The target was a DUF6876 domain-containing protein.

Target sequence: MDNMLETAQFTGSQTFTRIGFNKSIMSEGVLYVAEKMKAFWLVQDVDLYVRELAKEGKNVNFIVCHVTPDGEGATMTFEDGNDEVLKTVNVSYTDFDFSRIKGEKLTVWVQPNEFGAYTIFLPSEY

Starting nanobody, numbered sequentially along the chain: QVQLQESGGGLVQPGGSLRLSCSASGSGFLFIVMGWYRQALGKQRELVANINFYGIIYYIDSVKGRFTISRDNAKNMVYLQMNSLKPEDTAVYFCNAVAARRDDLDKPRFYWGQGTQVTVSS

Every structure and binding outcome here was predicted by modeling, and none was measured.

The first variant, p.Arg109Thr + p.Phe110Pro, altered the nanobody's CDR3, where Arg109 formed a salt bridge with target Asp83, and Phe110 lay against target Phe62 and Gly81, sharing a backbone hydrogen bond with the latter. It outperformed the starting design in silico and became the reference. Thr109 had no stable partner, while Pro110 rested on target Asn82. The nanobody also shifted: its framework Tyr37 switched its hydrogen bond from target Asn61 to Asn82, and its Leu47 reached target Asn59. Proline lacks a backbone hydrogen to donate, so it may have released the Gly81 pairing and allowed a better fit.

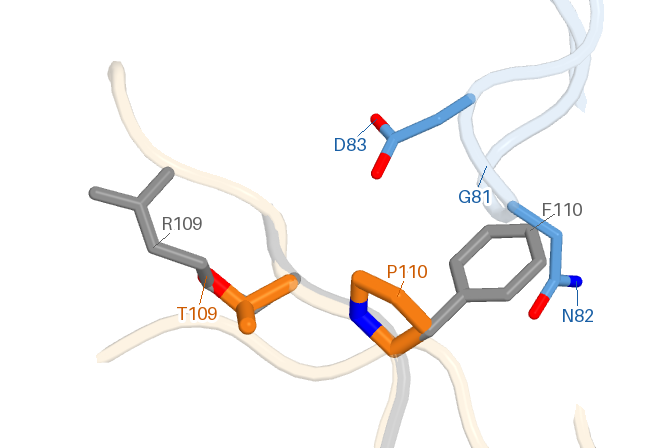
Changes p.Arg109Thr + p.Phe110Pro near target Gly81, Asn82 and Asp83, with the old binder laid onto the new pose (old side chains gray, new ones orange, target residues blue). Each close-up shows one of several predicted models, with close polar atoms joined by dashes; the text counts only contacts that most of the models share.

In p.Ile32Val + p.Tyr54His, the outgoing CDR1 isoleucine had packed against target Phe62, Trp109 and Tyr126 and hydrogen-bonded through its backbone to Gln111. The CDR2 tyrosine had only grazed target Gln111, Pro112 and Thr119. The pair was predicted to diminish binding. Val32 kept the aromatic neighbors but lost the hydrogen bond, and His54 remained peripheral. Smaller side chains may have filled this surface less well.

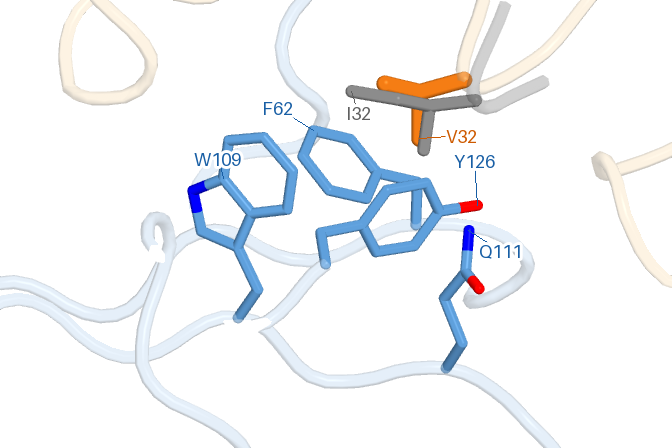
Change p.Ile32Val beside target Phe62, Trp109, Gln111 and Tyr126.

Variant p.Tyr58Ile + p.Asp106Phe replaced a CDR2 tyrosine that bonded to the backbone of target Gly57 and leaned on Asn59, and a CDR3 aspartate that brushed target Pro123. It underperformed the reference in silico. Ile58 lay against target Val60 and Asn61, while Phe106 took over target Pro123 and Ser124 from the nanobody's Leu105. Losing the tyrosine's hydrogen bond plausibly outweighed this rearranged packing.

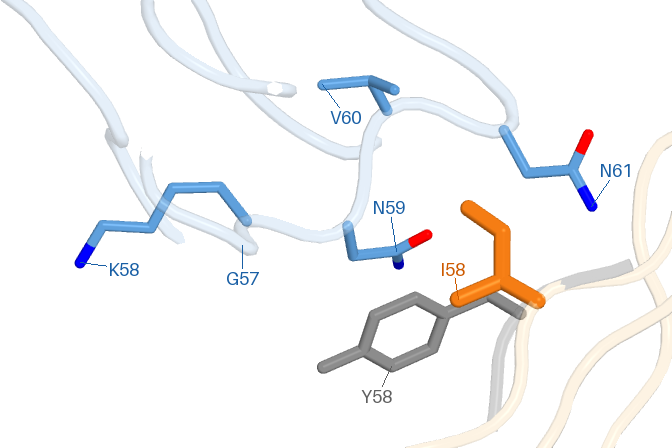
Change p.Tyr58Ile along the target stretch from Gly57 to Asn61.

Before p.Leu30Phe + p.Asn96Met, CDR1 Leu30 rested on target Tyr126 and CDR3 Asn96 hydrogen-bonded to target Asn82. These changes were expected to reduce affinity sharply. Phe30 still met Tyr126, but Met96 found no lasting contact, and the nanobody's Tyr37 also let go of Asn82. Methionine cannot reproduce an amide's hydrogen bonding, so the loss of polar partners for Asn82 was a likely cause.

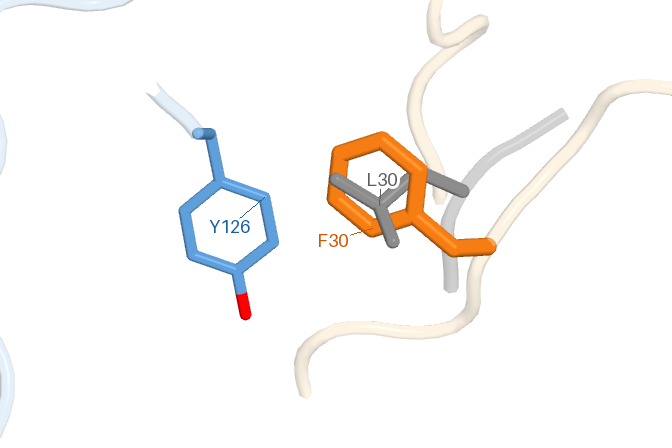
Change p.Leu30Phe next to target Tyr126.

Variant p.Tyr59His + p.Lys107Val + p.Pro110Phe altered two residues without steady target contacts, in CDR2 and CDR3, and the proline resting on target Asn82. The prediction was for greatly diminished binding. His59 hydrogen-bonded to target Glu114 and Val107 stayed unengaged. Phe110 regained its starting contacts with target Phe62 and Gly81 as the pose shifted, returning the nanobody's Tyr37 to target Asn61 and pulling its Leu47 off target Asn59. The reversal suggested that position 110 governed how the nanobody sat.

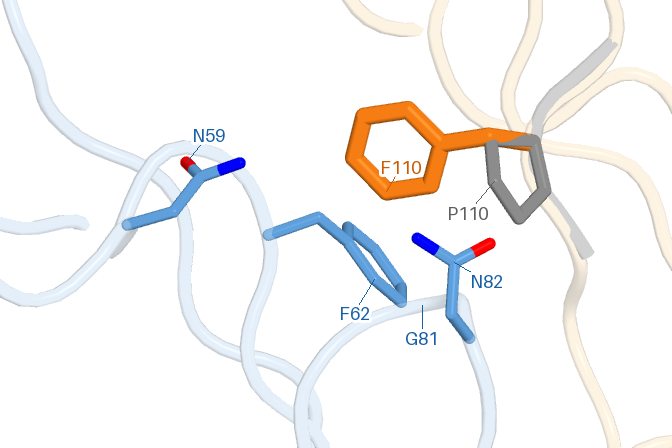
Change p.Pro110Phe near target Phe62, Gly81 and Asn82, with the old binder laid onto the new pose.

All three CDRs were involved in p.Leu30Ile + p.Asn52Asp + p.Leu105Val. Leu30 had touched target Tyr126, Asn52 had lain against target Asn61 and bonded to the Pro112 backbone, and Leu105 had covered target Pro123 and Ser124. The variant underperformed badly in silico, and no reliable complex emerged. Unlike asparagine, aspartate cannot donate a side-chain hydrogen bond to a backbone carbonyl, but without contacts to inspect this explanation remained tentative.

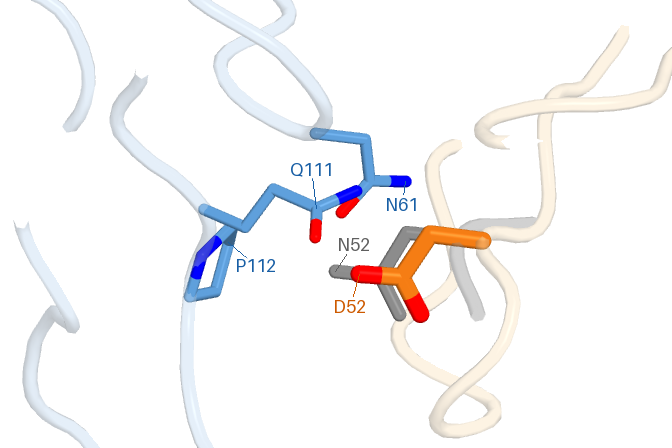
Change p.Asn52Asp near target Asn61, Gln111 and Pro112, with the variant laid onto the earlier design's pose.

With p.Val33Leu + p.Pro110Tyr, the residues replaced were a CDR1 valine against target Phe62 and the proline against target Asn82. Expected affinity fell steeply. Leu33 retained Phe62, whereas Tyr110 formed the backbone bond to target Gly81 and packed on Gly81 and Asn82. Again the pose moved and the nanobody's Tyr37 returned to target Asn61. An aromatic residue at 110 thus seemed to favor the earlier, poorer arrangement.

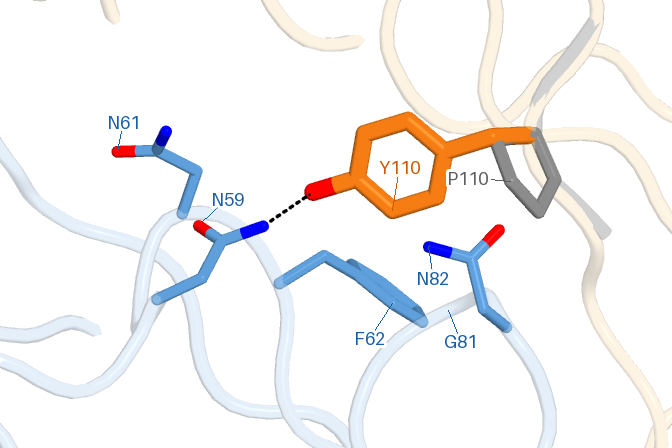
Change p.Pro110Tyr near target Asn61, Gly81 and Asn82, with the old binder laid onto the new pose.

Variant p.Asn50Thr + p.Tyr58Met concerned CDR2, where Asn50 hydrogen-bonded to target Asn61 and Tyr58 engaged target Gly57 and Asn59. It was predicted to diminish binding. Thr50 preserved its hydrogen bond and added packing on Asn61, while Met58 settled on target Val60 and Asn61, as isoleucine had. The shared loss of the Gly57 bond pointed toward position 58.

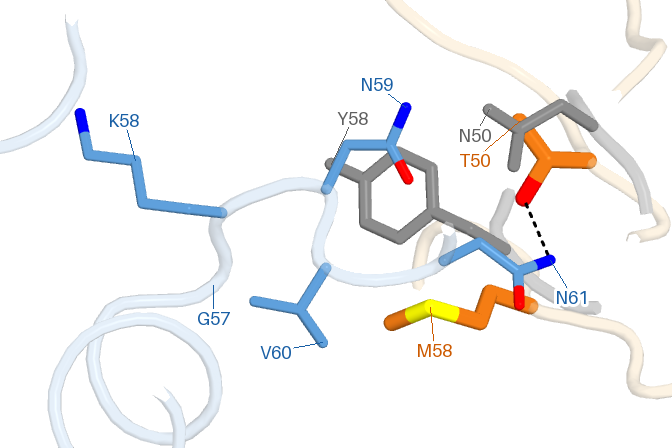
Changes p.Asn50Thr + p.Tyr58Met beside target Gly57, Asn59, Val60 and Asn61.

In the reference for p.Phe53Ser + p.Val98Lys, CDR2 Phe53 packed against target Tyr126, and CDR3 Val98 against target Phe62 and Gly81. The variant fell far short in silico. Ser53 traded packing for a hydrogen bond to Tyr126. Lys98 kept the valine's neighbors, bonded to the Gly81 backbone and formed a salt bridge with target Asp83. These new bonds may not have repaid the lost aromatic contact or the cost of fitting a long, charged side chain into a site suited to a compact one.

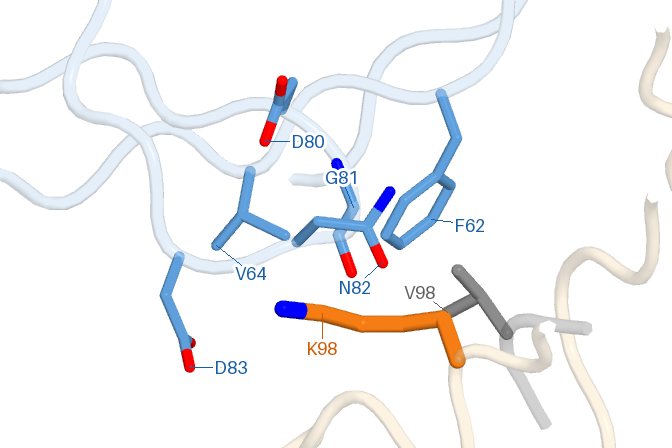
Change p.Val98Lys among target Phe62, Gly81, Asn82 and Asp83.

Variant p.Phe53Gln + p.Ala97Leu + p.Asp106Tyr replaced the same phenylalanine on target Tyr126, a CDR3 alanine with no steady target contact, and the aspartate at the edge of target Pro123. It was predicted to boost binding, and all three changes entered the reference. Gln53 packed on Tyr126 while hydrogen-bonding to both it and target Gln111. Tyr106 covered target Thr107 and Pro123, and Leu97 stayed out of contact. Glutamine's reach and tyrosine's broad ring could both have helped, although neither was tested alone. The nanobody's Asn52 lost its bond to target Pro112, as in several poorer variants, so that bond appeared dispensable.

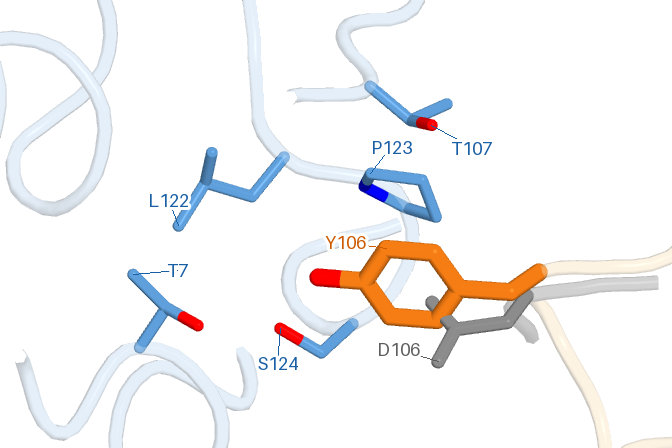
Change p.Asp106Tyr near target Thr107, Pro123 and Ser124.

Next, p.Leu30Trp + p.Asn52Phe exchanged the leucine on target Tyr126 and the asparagine that now both packed against and bonded to target Asn61. A large reduction in affinity was expected, and the model could not place the nanobody with confidence. Either ring might have crowded the interface, but the recurrence of this result with changes at 30 and 52 suggested that at least one of them was exacting.

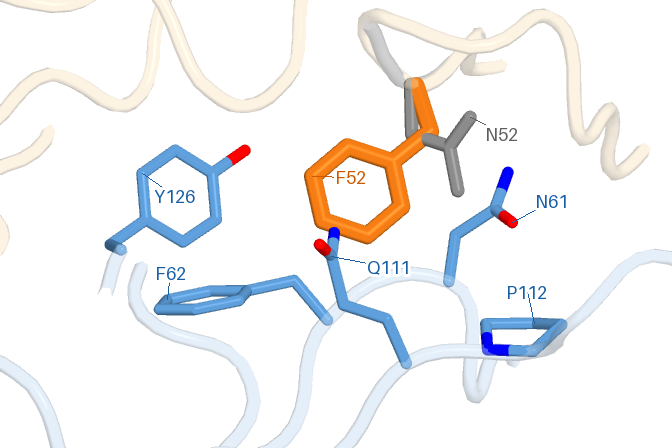
Change p.Asn52Phe near target Asn61, Phe62 and Pro112, with the variant laid onto the earlier design's pose.

Variant p.Gln53Thr + p.Tyr58Ser removed the glutamine bridging target Gln111 and Tyr126, and the tyrosine lying along target Lys58 and Asn59 and bonded to Gly57. In silico, it underperformed the reference. Thr53 held Tyr126 but not Gln111, and Ser58 made only a hydrogen bond to Asn59. Both side chains were probably too short to span their sites.

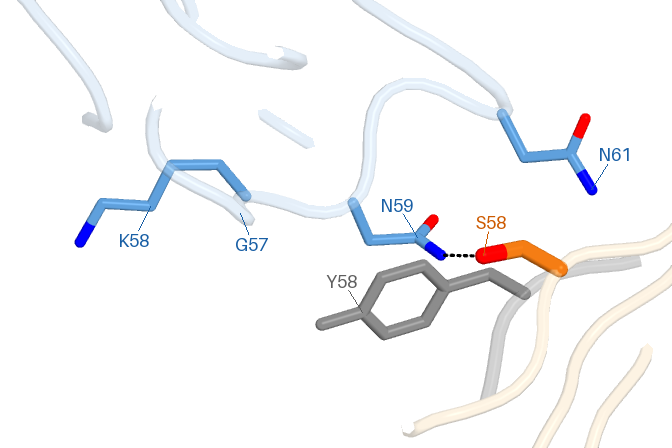
Change p.Tyr58Ser beside target Gly57, Lys58 and Asn59.

In CDR3, p.Val98Leu + p.Pro110Ala replaced the valine on target Phe62 and Gly81 and the proline now touching target Asn82 and Asp83. Predicted binding was severely diminished. Leu98 kept the same partners and Ala110 retained only Asn82, while the nanobody's Val33 lost target Phe62 and its Gln53 stopped packing on target Tyr126. A bulkier residue at 98 or a less rigid backbone at 110 may have loosened the wider interface.

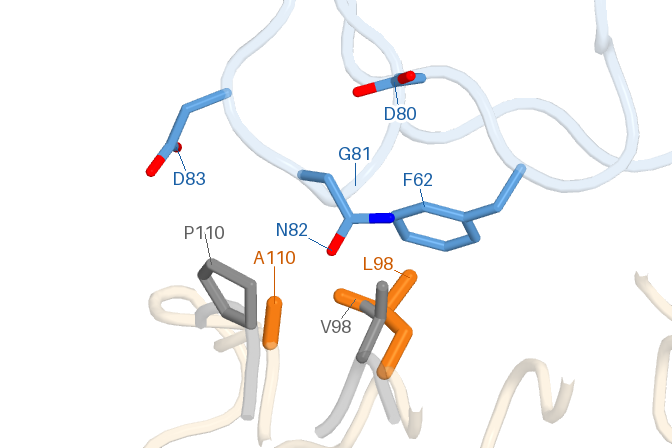
Changes p.Val98Leu + p.Pro110Ala near target Phe62, Gly81, Asn82 and Asp83.

Variant p.Ile56Tyr + p.Tyr59His returned to CDR2. Ile56 had packed on target Pro112 and Asn113 and bonded through its backbone to target Asn61, whereas Tyr59 had no stable partner. The pair was expected to enhance affinity and was carried forward as the reference. Tyr56 preserved those contacts and added hydrogen bonds to the backbone of target Asn113 and Glu114, while His59 remained unengaged. The nanobody's Tyr54 also came to rest on target Gln111. A hydroxyl reaching the target's loop backbone offered a plausible, though unisolated, explanation.

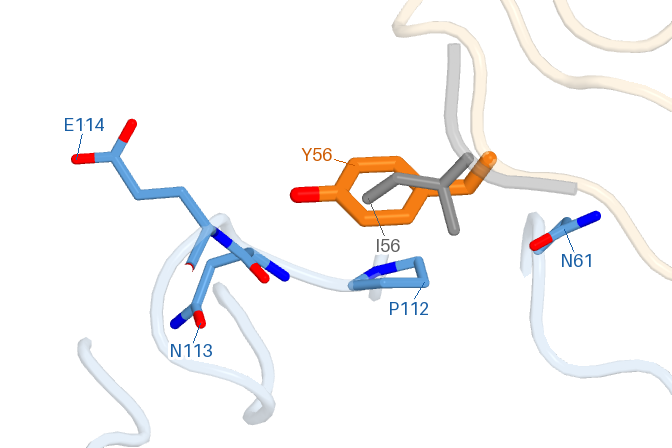
Change p.Ile56Tyr beside target Asn61, Pro112, Asn113 and Glu114.

For p.Ile32Val + p.Tyr54His + p.Pro110Phe, the outgoing residues had packed on target Phe62 and Trp109, on Gln111, and on Asn82 and Asp83, respectively. This variant underperformed by a wide margin in silico and yielded no trustworthy pose. Each change had already appeared in a poorer variant, so their penalties may have accumulated.

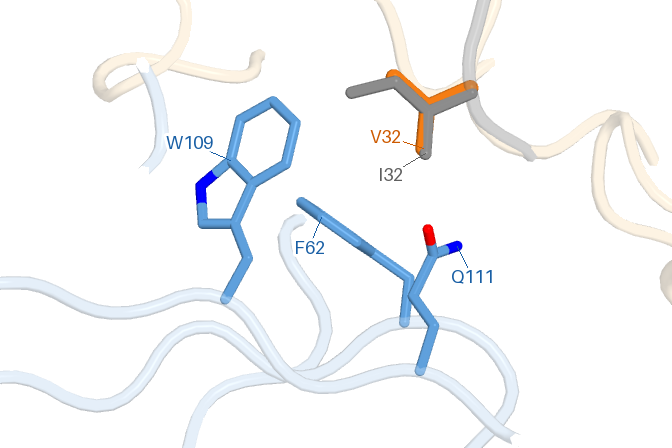
Change p.Ile32Val near target Phe62, Trp109 and Gln111, with the variant laid onto the earlier design's pose.

Variant p.Leu30Lys + p.Tyr56Ile + p.Thr109Arg replaced the leucine on target Tyr126, the tyrosine bonded to target Asn113 and Glu114, and a threonine skimming target Gly81. Predicted binding was essentially unchanged, and the reference stood. Lys30 packed on Tyr126 and bonded to its backbone, as the main chain of the nanobody's Phe31 now also did. Ile56 lacked the tyrosine's extra bonds, and Arg109 did not recover its salt bridge. Gains at Tyr126 may have offset losses around position 56.

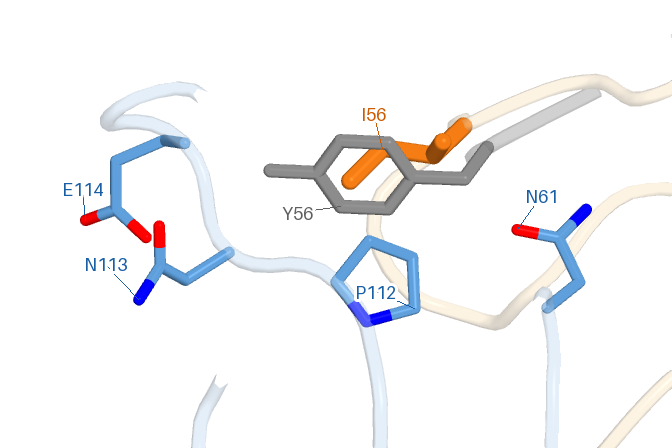
Change p.Tyr56Ile beside target Asn61, Pro112, Asn113 and Glu114.

The best design overall carried p.Phe53Gln + p.Ile56Tyr + p.Tyr59His + p.Ala97Leu + p.Asp106Tyr + p.Arg109Thr + p.Phe110Pro. It far outperformed the starting nanobody in silico, with a confidently modeled interface.

Final sequence: QVQLQESGGGLVQPGGSLRLSCSASGSGFLFIVMGWYRQALGKQRELVANINQYGYIYHIDSVKGRFTISRDNAKNMVYLQMNSLKPEDTAVYFCNLVAARRDDLYKPTPYWGQGTQVTVSS

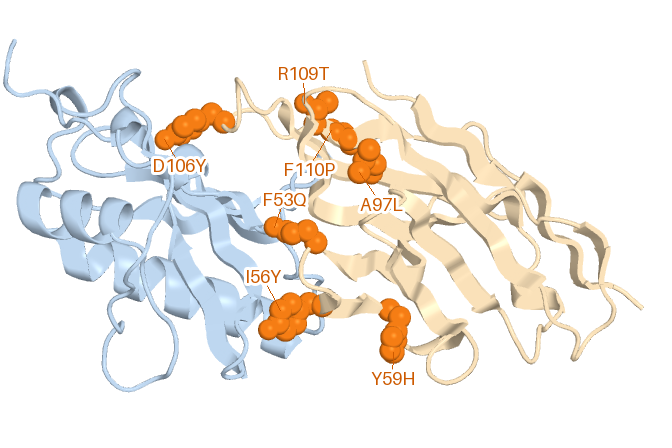
The whole final complex, with the target pale blue, the binder pale orange and side chains that differ from the start as orange spheres.

The predictions favored nonpolar packing on the target's aromatic residues, combined with neutral hydrogen bonds to its loops. The nanobody's Ile32, Val33, Val98 and Pro108 gathered around target Phe62, with Ile32 and Pro108 also meeting target Trp109. Its Pro110 accompanied the preferred pose, in which Tyr37 and Asn96 bonded to target Asn82. In CDR2, the favored side chains were small amides at 50 and 52 for target Asn61, a longer amide at 53 for target Gln111 and Tyr126, and tyrosines at 56 and 58 to reach target backbone. The nanobody's Leu30 covered target Tyr126, where lysine also seemed tolerable, and its Leu105 and Tyr106 covered target Pro123.

The predictions disfavored variants that replaced the nanobody's Pro110, Asn52, Asn96 or Tyr58, enlarged Val98, or shortened residues 32, 53 and 54, although every such change came with others. Neither design with a salt bridge to target Asp83 came out ahead, and extra contacts appeared useful only when the surrounding fit survived.